Nanobody variants against a bacterial DUF2442 domain-containing protein

Target, a bacterial DUF2442 domain-containing protein: MDFIPHVVEAEYIKNYTIRLRFSDGSIKIVSLESYVERGGVFSSLKDKEFFKNFFIDLNTLCWPNGADIAPERLYEIGKKVSNEMLEVAYEKS

Starting nanobody, numbered sequentially along the chain: QLQLVESGGGLVQPGGSLRLSCEASGFTVSDHAMYWYRQAPGKQRELVAFILVKGSTTYADSVKGRFTISRDNAKNTVYLQMNSLRPEDTAIYYCVTIGTVNSVRTLYWGKGTPVTVSS

Structure prediction before any mutation:
Amino acid sequence: MDFIPHVVEAEYIKNYTIRLRFSDGSIKIVSLESYVERGGVFSSLKDKEFFKNFFIDLNTLCWPNGADIAPERLYEIGKKVSNEMLEVAYEKS
Amino acid sequence: QLQLVESGGGLVQPGGSLRLSCEASGFTVSDHAMYWYRQAPGKQRELVAFILVKGSTTYADSVKGRFTISRDNAKNTVYLQMNSLRPEDTAIYYCVTIGTVNSVRTLYWGKGTPVTVSS
């Protein structure tokens, strides 16, 4: 039983927006602008080139400097999307 | 296929210098952000320095002013010049990039090169 969906895939869309696939099969788009404005390890995310260098570890979204976001938080703030909505999102990028 | 091979580590006295090298194969280093991590005994791995595709460099506060990351694109190699070494710099140093493994973006680690700084 999976009480907390895990991030299993991530794809950059544009700006501070990433498409995530979770262990429950859902696909969500997250906007991470609020994290970019935080201090500490998140301050490096202002540089979009660095922001794009995310990876999956610990069942969630991570960056090389140790920044990560809890998978339950990503699940909470993510907007669930269909394939049609994903196509529109890529067209606007 | 994707390989990162570190070299240049060793035993050095405090205040000494070492230059670490990371030779890459299976990709072009100038097309990737490249990272140096280290792991001291009993501690977590920590990011030490990195160079982005466009060439900007960033350093951990603990090494700023003493360490320099650079790359030689003709040799497909990334360097870490370590000056004014201290005992607290003792660690295994890893060259790292982001790669895709089984369609998942993940950190890809070299084997590591040990550095010991002792009097």
């Amino acid at each position: 039983m999976d009480f907390i969906p895990h991030v299993v895939e991530a794809e950059y869309i544009k700006n501070y927006t990433i498409r995530l696939r979770f262990s429950d099969g859902s696909i969500k788009i997250v906007s991470l602008e609020s994290y970019v404005e935080r201090g500490g390890v998140f301050s490096s995310l202002k540089d979009k080139e660095f922001f794009k260098n995310f990876f999956i570890d610990l069942n969630t979204l991570c960056w090389p400097n140790g920044a990560d976001i809890a998978p339950e938080r990503l699940y909470e703030i993510g907007k669930k999307v269909s394939n049609e909505m994903l196509e529109v999102a890529y067209e606007k990028s | 296929q994707l390989q990162l091979v570190e070299s240049g580590g060793g035993l050095v006295q405090p205040g000494g210098s070492l230059r670490l090298s990371c030779e890459a194969s299976g990709f072009t280093v100038s097309d990737h952000a490249m990272y140096w991590y280290r792991q001291a005994p009993g501690k977590q791995r920590e990011l030490v320095a990195f160079i982005l595709v466009k060439g900007s460099t960033t350093y951990a506060d603990s090494v700023k002013g003493r360490f320099t990351i650079s790359r030689d694109n003709a040799k497909n190699t990334v360097y870490l010049q370590m000056n004014s070494l201290r005992p607290e710099d003792t660690a295994i140093y890893y060259c790292v990039t982001i790669g895709t493994v089984n369609s998942v973006r993940t950190l890809y680690w070299g084997k590591g090169t040990p550095v010991t700084v002792s009097s």

All structures and binding effects here come from computation rather than measurement.

Given p.Tyr35His, the model expects weaker binding than for the starting design, which remains the baseline. Binder Tyr35, in CDR1, rests its ring against target Pro64. With histidine there, the binder cannot be placed reliably on the target. A smaller, more polar ring is plausibly a poorer partner for the nonpolar face of a proline.

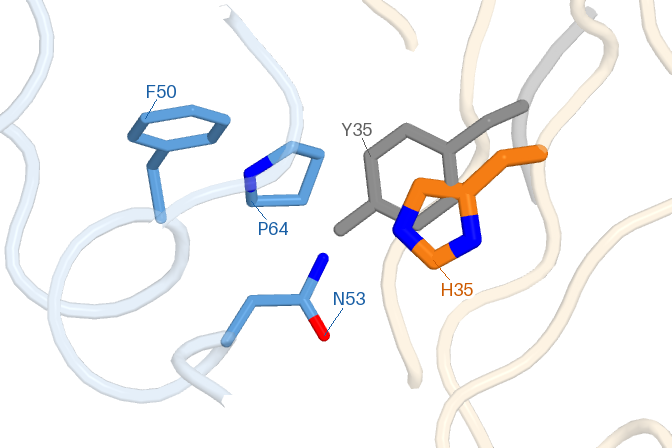
The p.Tyr35His site with target Phe50, Asn53 and Pro64, showing the old side chain in gray, the new one in orange and target residues in blue. Each close-up shows one of several predicted models, with close polar atoms joined by dashes; the text counts only contacts that most of the models share.

In terms of binding the target, p.Thr106Asn presumably makes the binder inferior to the baseline. Thr106, in CDR3, only grazes target Phe55 and Ile56, yet the asparagine variant has no dependable docked arrangement. Such light contacts do not explain the loss. The branched threonine may help hold this stretch of backbone extended, and it stays.

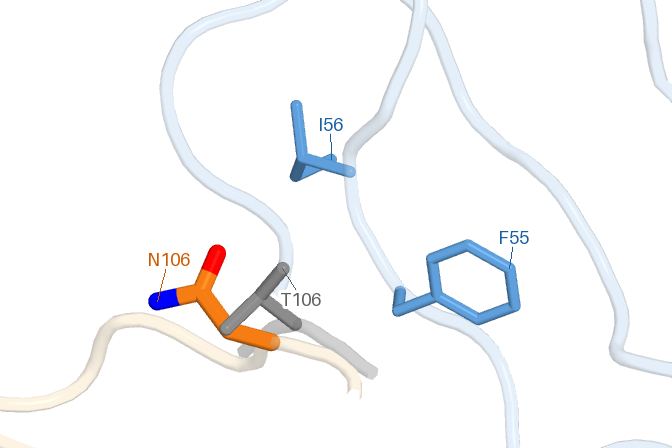
Binder mutation p.Thr106Asn beside target Phe55 and Ile56.

Predicted binding after p.Lys54Ser is better than that of the baseline. Lys54, in CDR2, lies against target Glu49 and hydrogen-bonds to it through the binder backbone. Serine keeps that bond and adds one from its hydroxyl. A short, well-placed donor seems to serve this glutamate better than a long, flexible cation. Ser54 is carried forward.

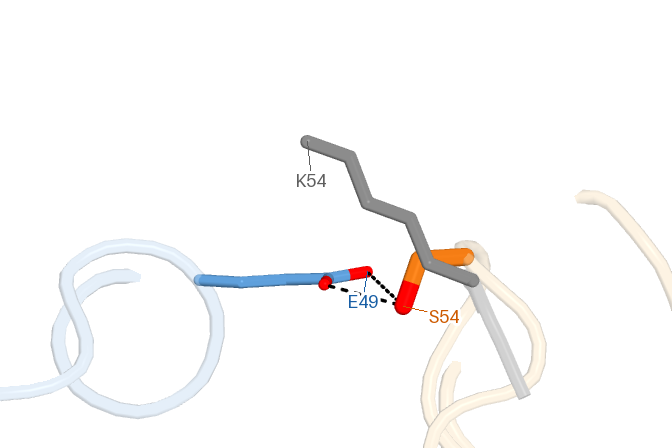
Binder mutation p.Lys54Ser with target Glu49.

The binder with p.Ser54Met is predicted to underperform the new baseline by a wide margin. Methionine has no hydroxyl to replace the serine's side-chain bond to target Glu49, and the modelled complex becomes uncertain. Nonpolar bulk beside a carboxylate is a likely cause, and Ser54 is retained.

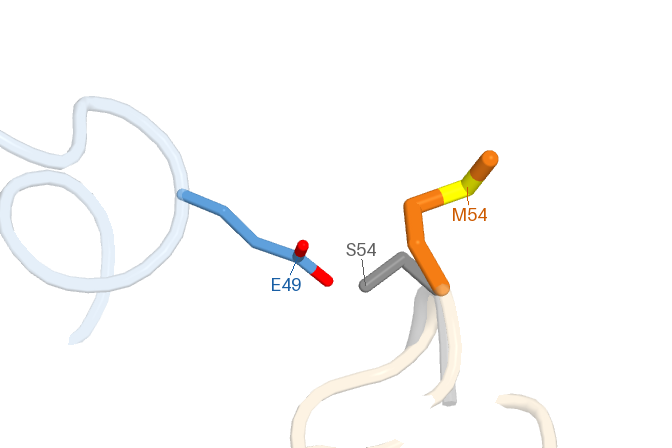
Binder mutation p.Ser54Met with target Glu49.

Given p.Leu52Phe + p.Val101Ala + p.Leu107Arg, the model expects greatly diminished binding. In the baseline, CDR2 Leu52 sits against target Glu49, CDR3 Leu107 sits against target Phe55, and CDR3 Val101 makes no lasting contact. The variant yields no trustworthy complex. Crowding at position 52 or a charge at 107 could be responsible, but the effects cannot be separated, and all three mutations are dropped.

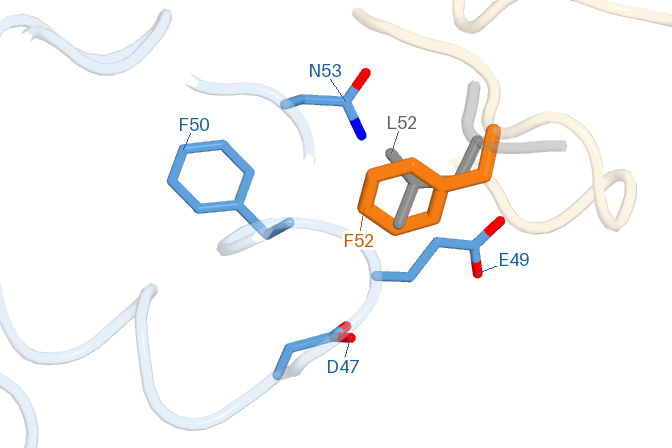
The p.Leu52Phe site with target Asp47, Glu49, Phe50 and Asn53.

For target binding, p.Arg105Val presumably leaves the binder far inferior to the baseline. Arg105, in CDR3, hydrogen-bonds to the backbone of target Lys52 and Phe54, lies along Phe54 and Phe55, and pairs its own backbone with that of target Ile56. With valine, no clear binding mode emerges. Its short side chain cannot form the arginine's hydrogen bonds and apparently offers little in exchange, so the baseline stands.

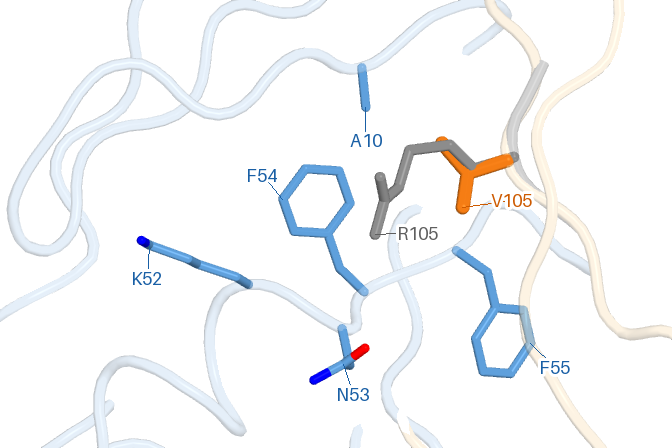
Binder mutation p.Arg105Val among target Ala10, Lys52, Asn53, Phe54 and Phe55.

Computed binding after p.Ser103Gly is on par with that of the baseline. Serine and glycine at this CDR3 position both just brush target Glu9. Neighboring binder Val104 settles against target Ile56 in the variant, without evident net benefit. The serine hydroxyl appears to contribute little here, and the mutation is not adopted.

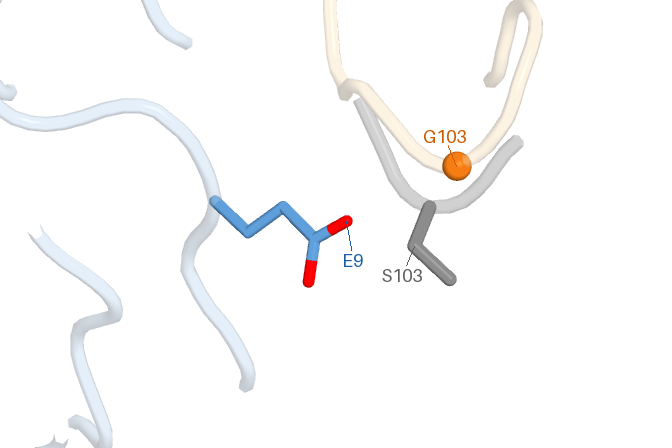
Binder mutation p.Ser103Gly near target Glu9.

The binder with p.Arg105Pro is predicted to outbind the baseline by a large margin. Proline gives up the arginine's hydrogen bonds to target Lys52 and Phe54, but keeps the backbone pairing with Ile56 and nestles among target Ala10, Phe54, Phe55 and Ile56. Binder Ser103 also gains a main-chain hydrogen bond with target Ala10. Since valine fares poorly here, hydrophobicity alone is an unlikely explanation. The ring probably both fits the patch and holds CDR3 in a shape suited to backbone pairing. Pro105 joins Ser54 in the baseline.

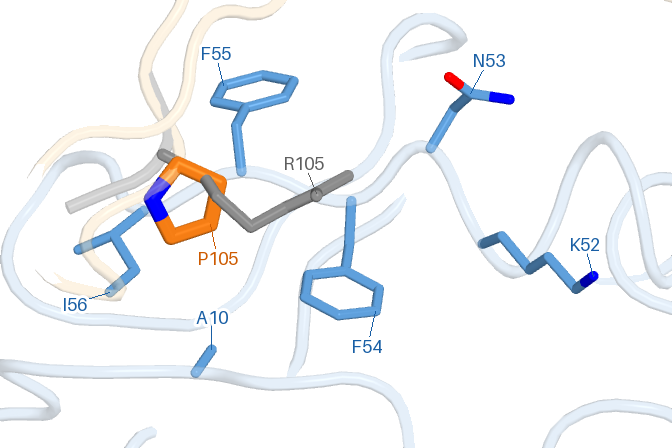
Binder mutation p.Arg105Pro with target Ala10 and Lys52 through Ile56.

Given p.Ala33Gly, the model expects diminished binding. This CDR1 position has only marginal contact with target Asn53 before and after, and binder Leu52 even gains contact with target Phe50. The contacts therefore do not account for the result, although glycine may loosen the local backbone. Ala33 stays.

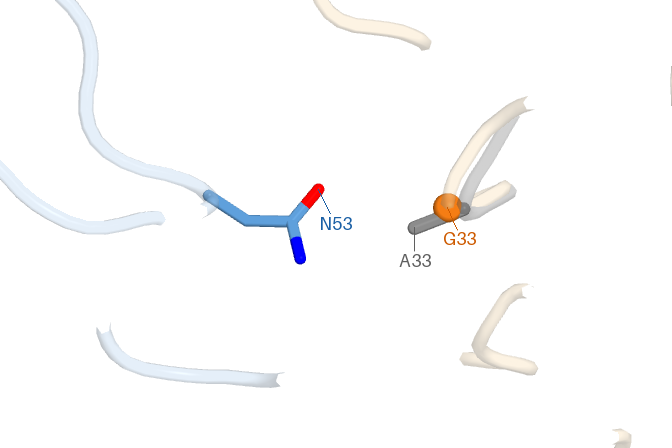
Binder mutation p.Ala33Gly near target Asn53.

In predicted binding, p.Leu52Ile + p.Val53Ile + p.Ile98Tyr makes the binder far inferior to the baseline. Beforehand, CDR2 Leu52 leans on target Glu49, the backbone of binder Val53 hydrogen-bonds to the same glutamate, and CDR3 Ile98 fits against target Asn53 and Phe55. Afterward, the binder's placement is unresolved. Tyrosine may be too large for position 98, though the CDR2 mutations could also contribute. None is kept.

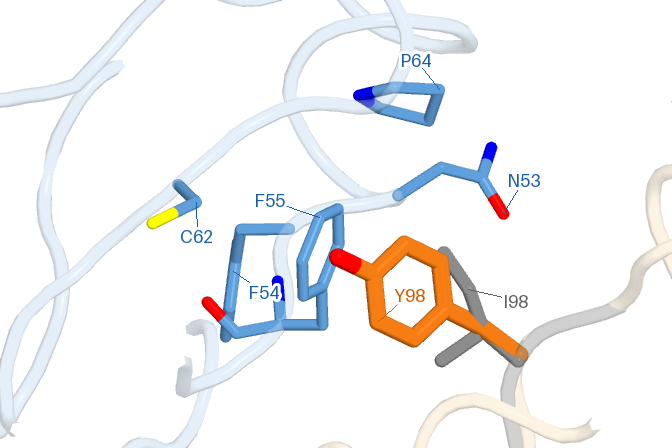
The p.Ile98Tyr site, with the variant overlaid on the earlier design's pose, among target Asn53, Phe54, Phe55, Cys62 and Pro64.

Modelled binding after p.Leu107Glu is much worse than that of the baseline. Binder Leu107 offers a nonpolar surface to target Phe55, whereas the glutamate variant finds no convincing orientation. A carboxylate is presumably a poor neighbor for that ring, and nearby target Asp57 may repel it. Leu107 is retained.

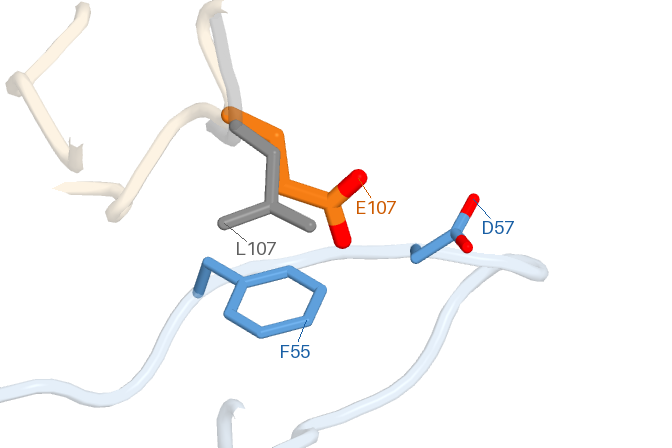
Binder mutation p.Leu107Glu, overlaid on the earlier design's pose, with target Phe55 and Asp57.

The binder with p.Pro105Ser is expected to fall far short of the baseline. Serine preserves the backbone bond with target Ile56 and the contact with Phe55, but loses the proline's close fit against target Ala10, Phe54 and Ile56. This suggests that the ring's shape and rigidity matter beyond the backbone bond itself. Pro105 stays.

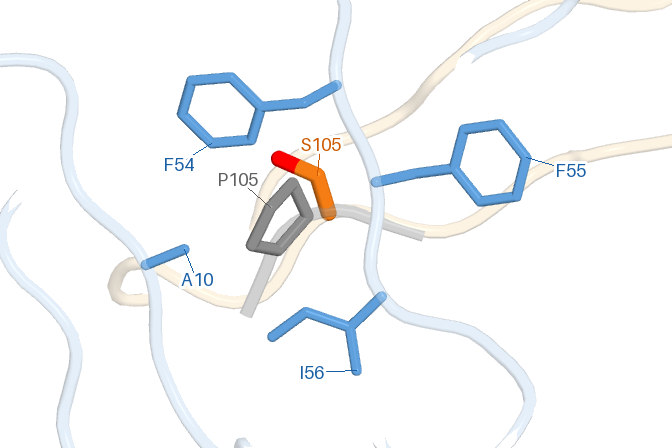
Binder mutation p.Pro105Ser with target Ala10, Phe54, Phe55 and Ile56.

Given p.Leu107Gln, the model expects sharply reduced binding. The leucine's contact with target Phe55 disappears, glutamine finds no stable partner, and the binder shifts on the target. Glutamine is neutral, so loss of the hydrophobic contact is a likely cause shared with the glutamate variant. The baseline is unchanged.

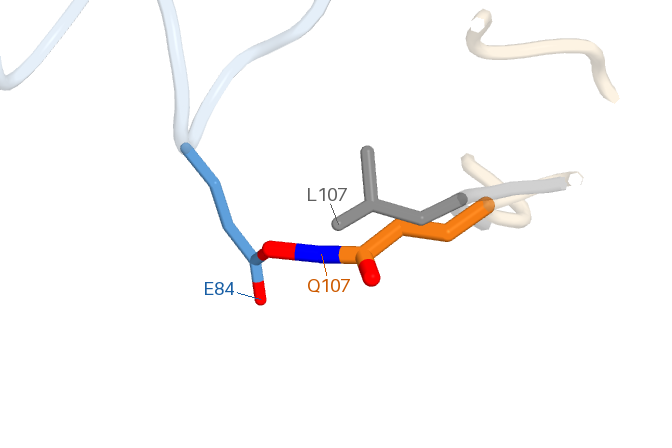
Binder mutation p.Leu107Gln, with the old binder overlaid on the new pose and target Glu84 drawn.

As a partner for the target, the binder with p.Ala33Gly + p.Pro105Arg + p.Thr106Arg is presumably far inferior to the baseline. Binder positions 33 and 106 remain at the fringe of the interface. Arg105 recovers its bonds to the backbone of target Lys52 and Phe54, but the proline's packing against target Ala10 and Ile56 is lost, as is the bond from binder Ser103 to Ala10. A new hydrogen bond from binder Tyr35 to target Asn53 and contact between binder Leu52 and target Phe50 do not compensate. The single variants point to proline removal as a major cost, with Gly33 perhaps adding to it. The set is discarded.

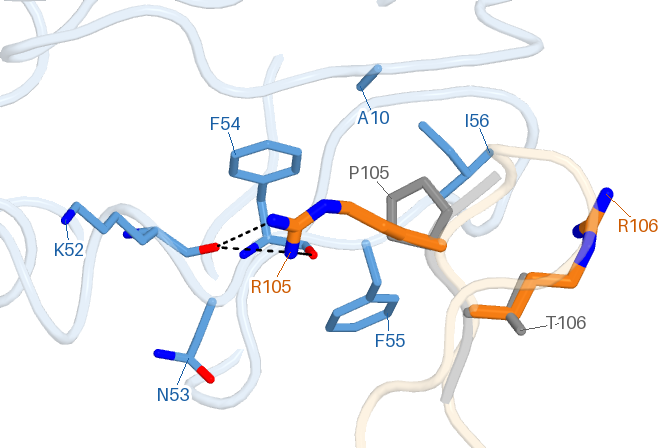
Binder mutations p.Pro105Arg + p.Thr106Arg with target Ala10 and Lys52 through Ile56.

Predicted binding after p.Ser54Lys + p.Val104Ile + p.Leu107Phe is far worse than that of the baseline. Lys54 forms a salt bridge with target Asp47 but lacks the serine's side-chain bond to Glu49. Ile104, like valine, only skims target Val8, Glu9 and Ile56, while Phe107 reaches target Pro64 as well as Phe55. The earlier preference for Ser54 fits the direction of the result, but the contacts do not explain its size. None of these mutations is carried forward.

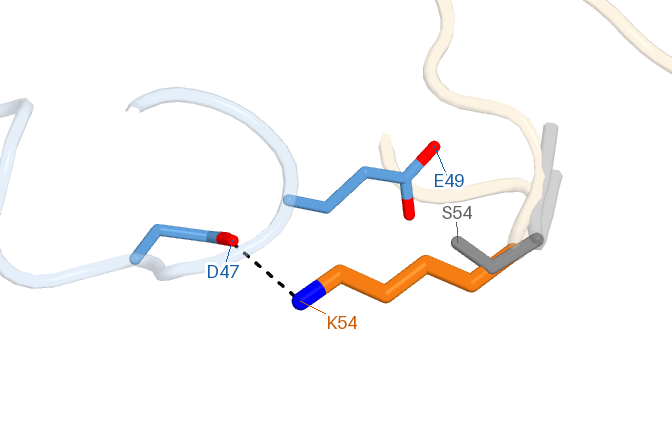
The p.Ser54Lys site with target Asp47 and Glu49.

The binder with p.Pro105Arg + p.Thr106Leu + p.Leu107Arg is computed to trail the baseline heavily. Arg107 stays against target Phe55 and adds a salt bridge to Asp57, Leu106 remains as peripheral as threonine, and binder Val104 gains contact with target Ile56. However, Arg105 again trades the proline's broader packing for hydrogen bonds, and binder Ser103 loses its pairing with target Ala10. The added salt bridge seems unable to offset these losses, so the baseline holds.

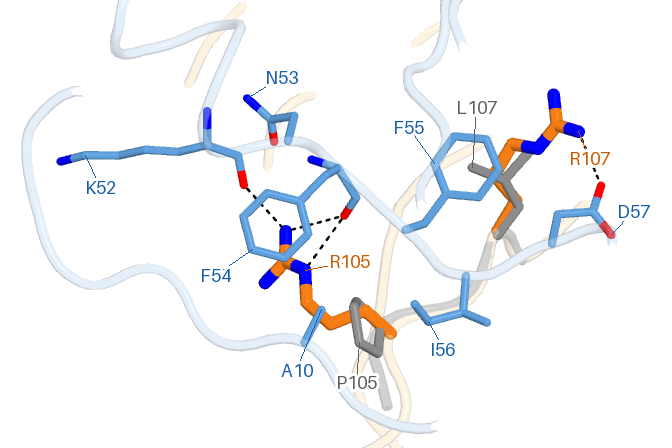
Binder mutations p.Pro105Arg + p.Leu107Arg with target Ala10 and Lys52 through Asp57.

Given p.Tyr35Phe + p.Phe50Tyr + p.Ser103Arg, the model expects improved binding. Phe35 keeps an aromatic ring on target Pro64 and also meets Asn53. Binder Tyr50, in CDR2, maintains the contact with target Phe50, which binder Leu52 now touches too. Arg103 retains the serine's contact with target Glu9 and backbone bond with Ala10, and adds a salt bridge to Glu11, though it approaches the like charge of target Arg19. The salt bridge and the extra packing are both plausible contributors, but no variant isolates either. All three mutations enter the baseline.

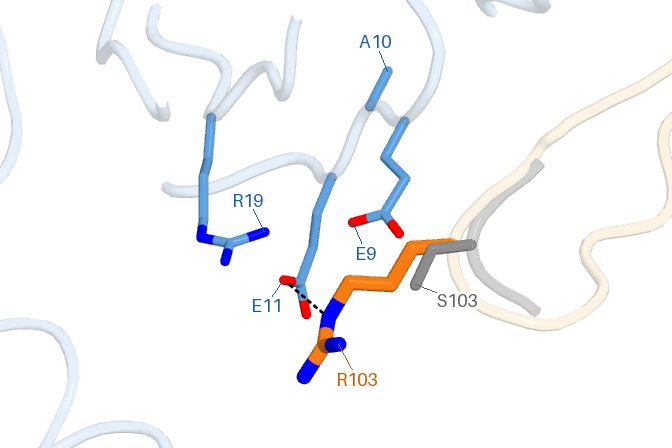
The p.Ser103Arg site with target Glu9, Ala10, Glu11 and Arg19.

In terms of binding the target, p.Tyr50Asn presumably leaves the binder level with the baseline. Asparagine gives up most of the tyrosine's contact with target Phe50, while binder framework residue Leu47 gains packing against target Pro64 and binder Arg103 against target Glu11. Either these gains compensate or the ring contributes little. Tyr50 is retained.

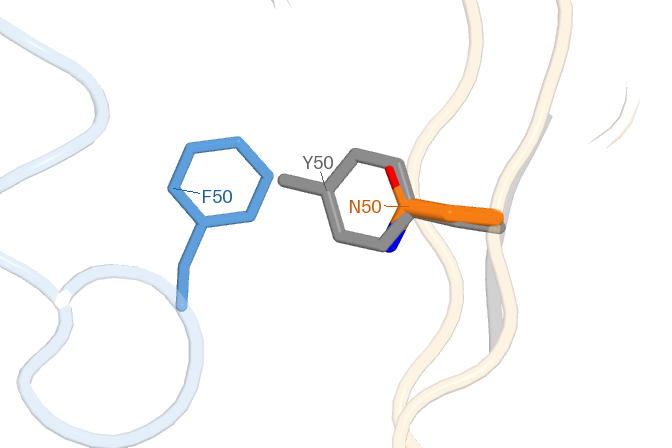
Binder mutation p.Tyr50Asn beside target Phe50.

The best design overall carries p.Tyr35Phe + p.Phe50Tyr + p.Lys54Ser + p.Ser103Arg + p.Arg105Pro. It is predicted to bind far better than the starting nanobody, and its interface is modelled with confidence.

Final sequence: QLQLVESGGGLVQPGGSLRLSCEASGFTVSDHAMFWYRQAPGKQRELVAYILVSGSTTYADSVKGRFTISRDNAKNTVYLQMNSLRPEDTAIYYCVTIGTVNRVPTLYWGKGTPVTVSS

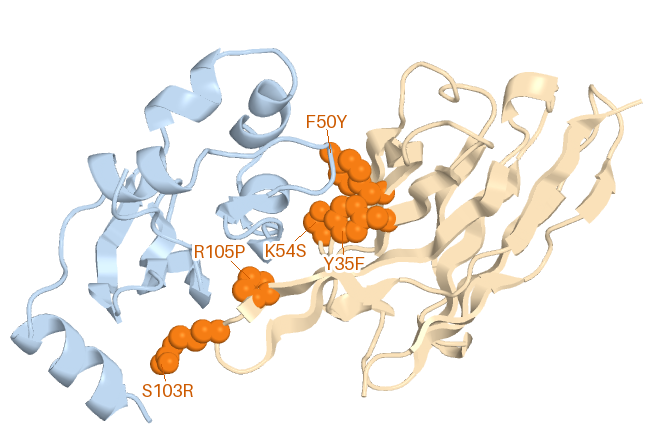
The whole final complex, with the target in pale blue, the binder in pale orange and side chains that differ from the start as orange spheres.

Against this target, the predictions favor a CDR3 that covers the nonpolar patch around target Phe55 and pairs its backbone with target Ala10 and Ile56. Proline is clearly the best residue tried at binder position 105, with Leu107 and Ile98 also lying against Phe55. In CDR2, they favor a small hydrogen-bond donor, serine, at position 54, where it joins the backbone of binder residues 53 and 54 in holding target Glu49.

Target Pro64 is met by a six-membered aromatic ring at binder position 35 and by framework Tyr37, which hydrogen-bonds to its backbone. Binder Arg103 can reach target Glu11, though its benefit is seen only in combination, and binder position 50 tolerates losing its ring.

The predictions disfavor polar or acidic replacements for binder Leu107, valine, serine or arginine in place of Pro105, methionine at 54 and histidine at 35. They also disfavor glycine at 33 and asparagine at 106, even though those positions hardly meet the target. Variants that gain a salt bridge while giving up Pro105 or Ser54, along with Leu107, are predicted to bind much more weakly, so new charge pairs look most promising where they leave those residues in place.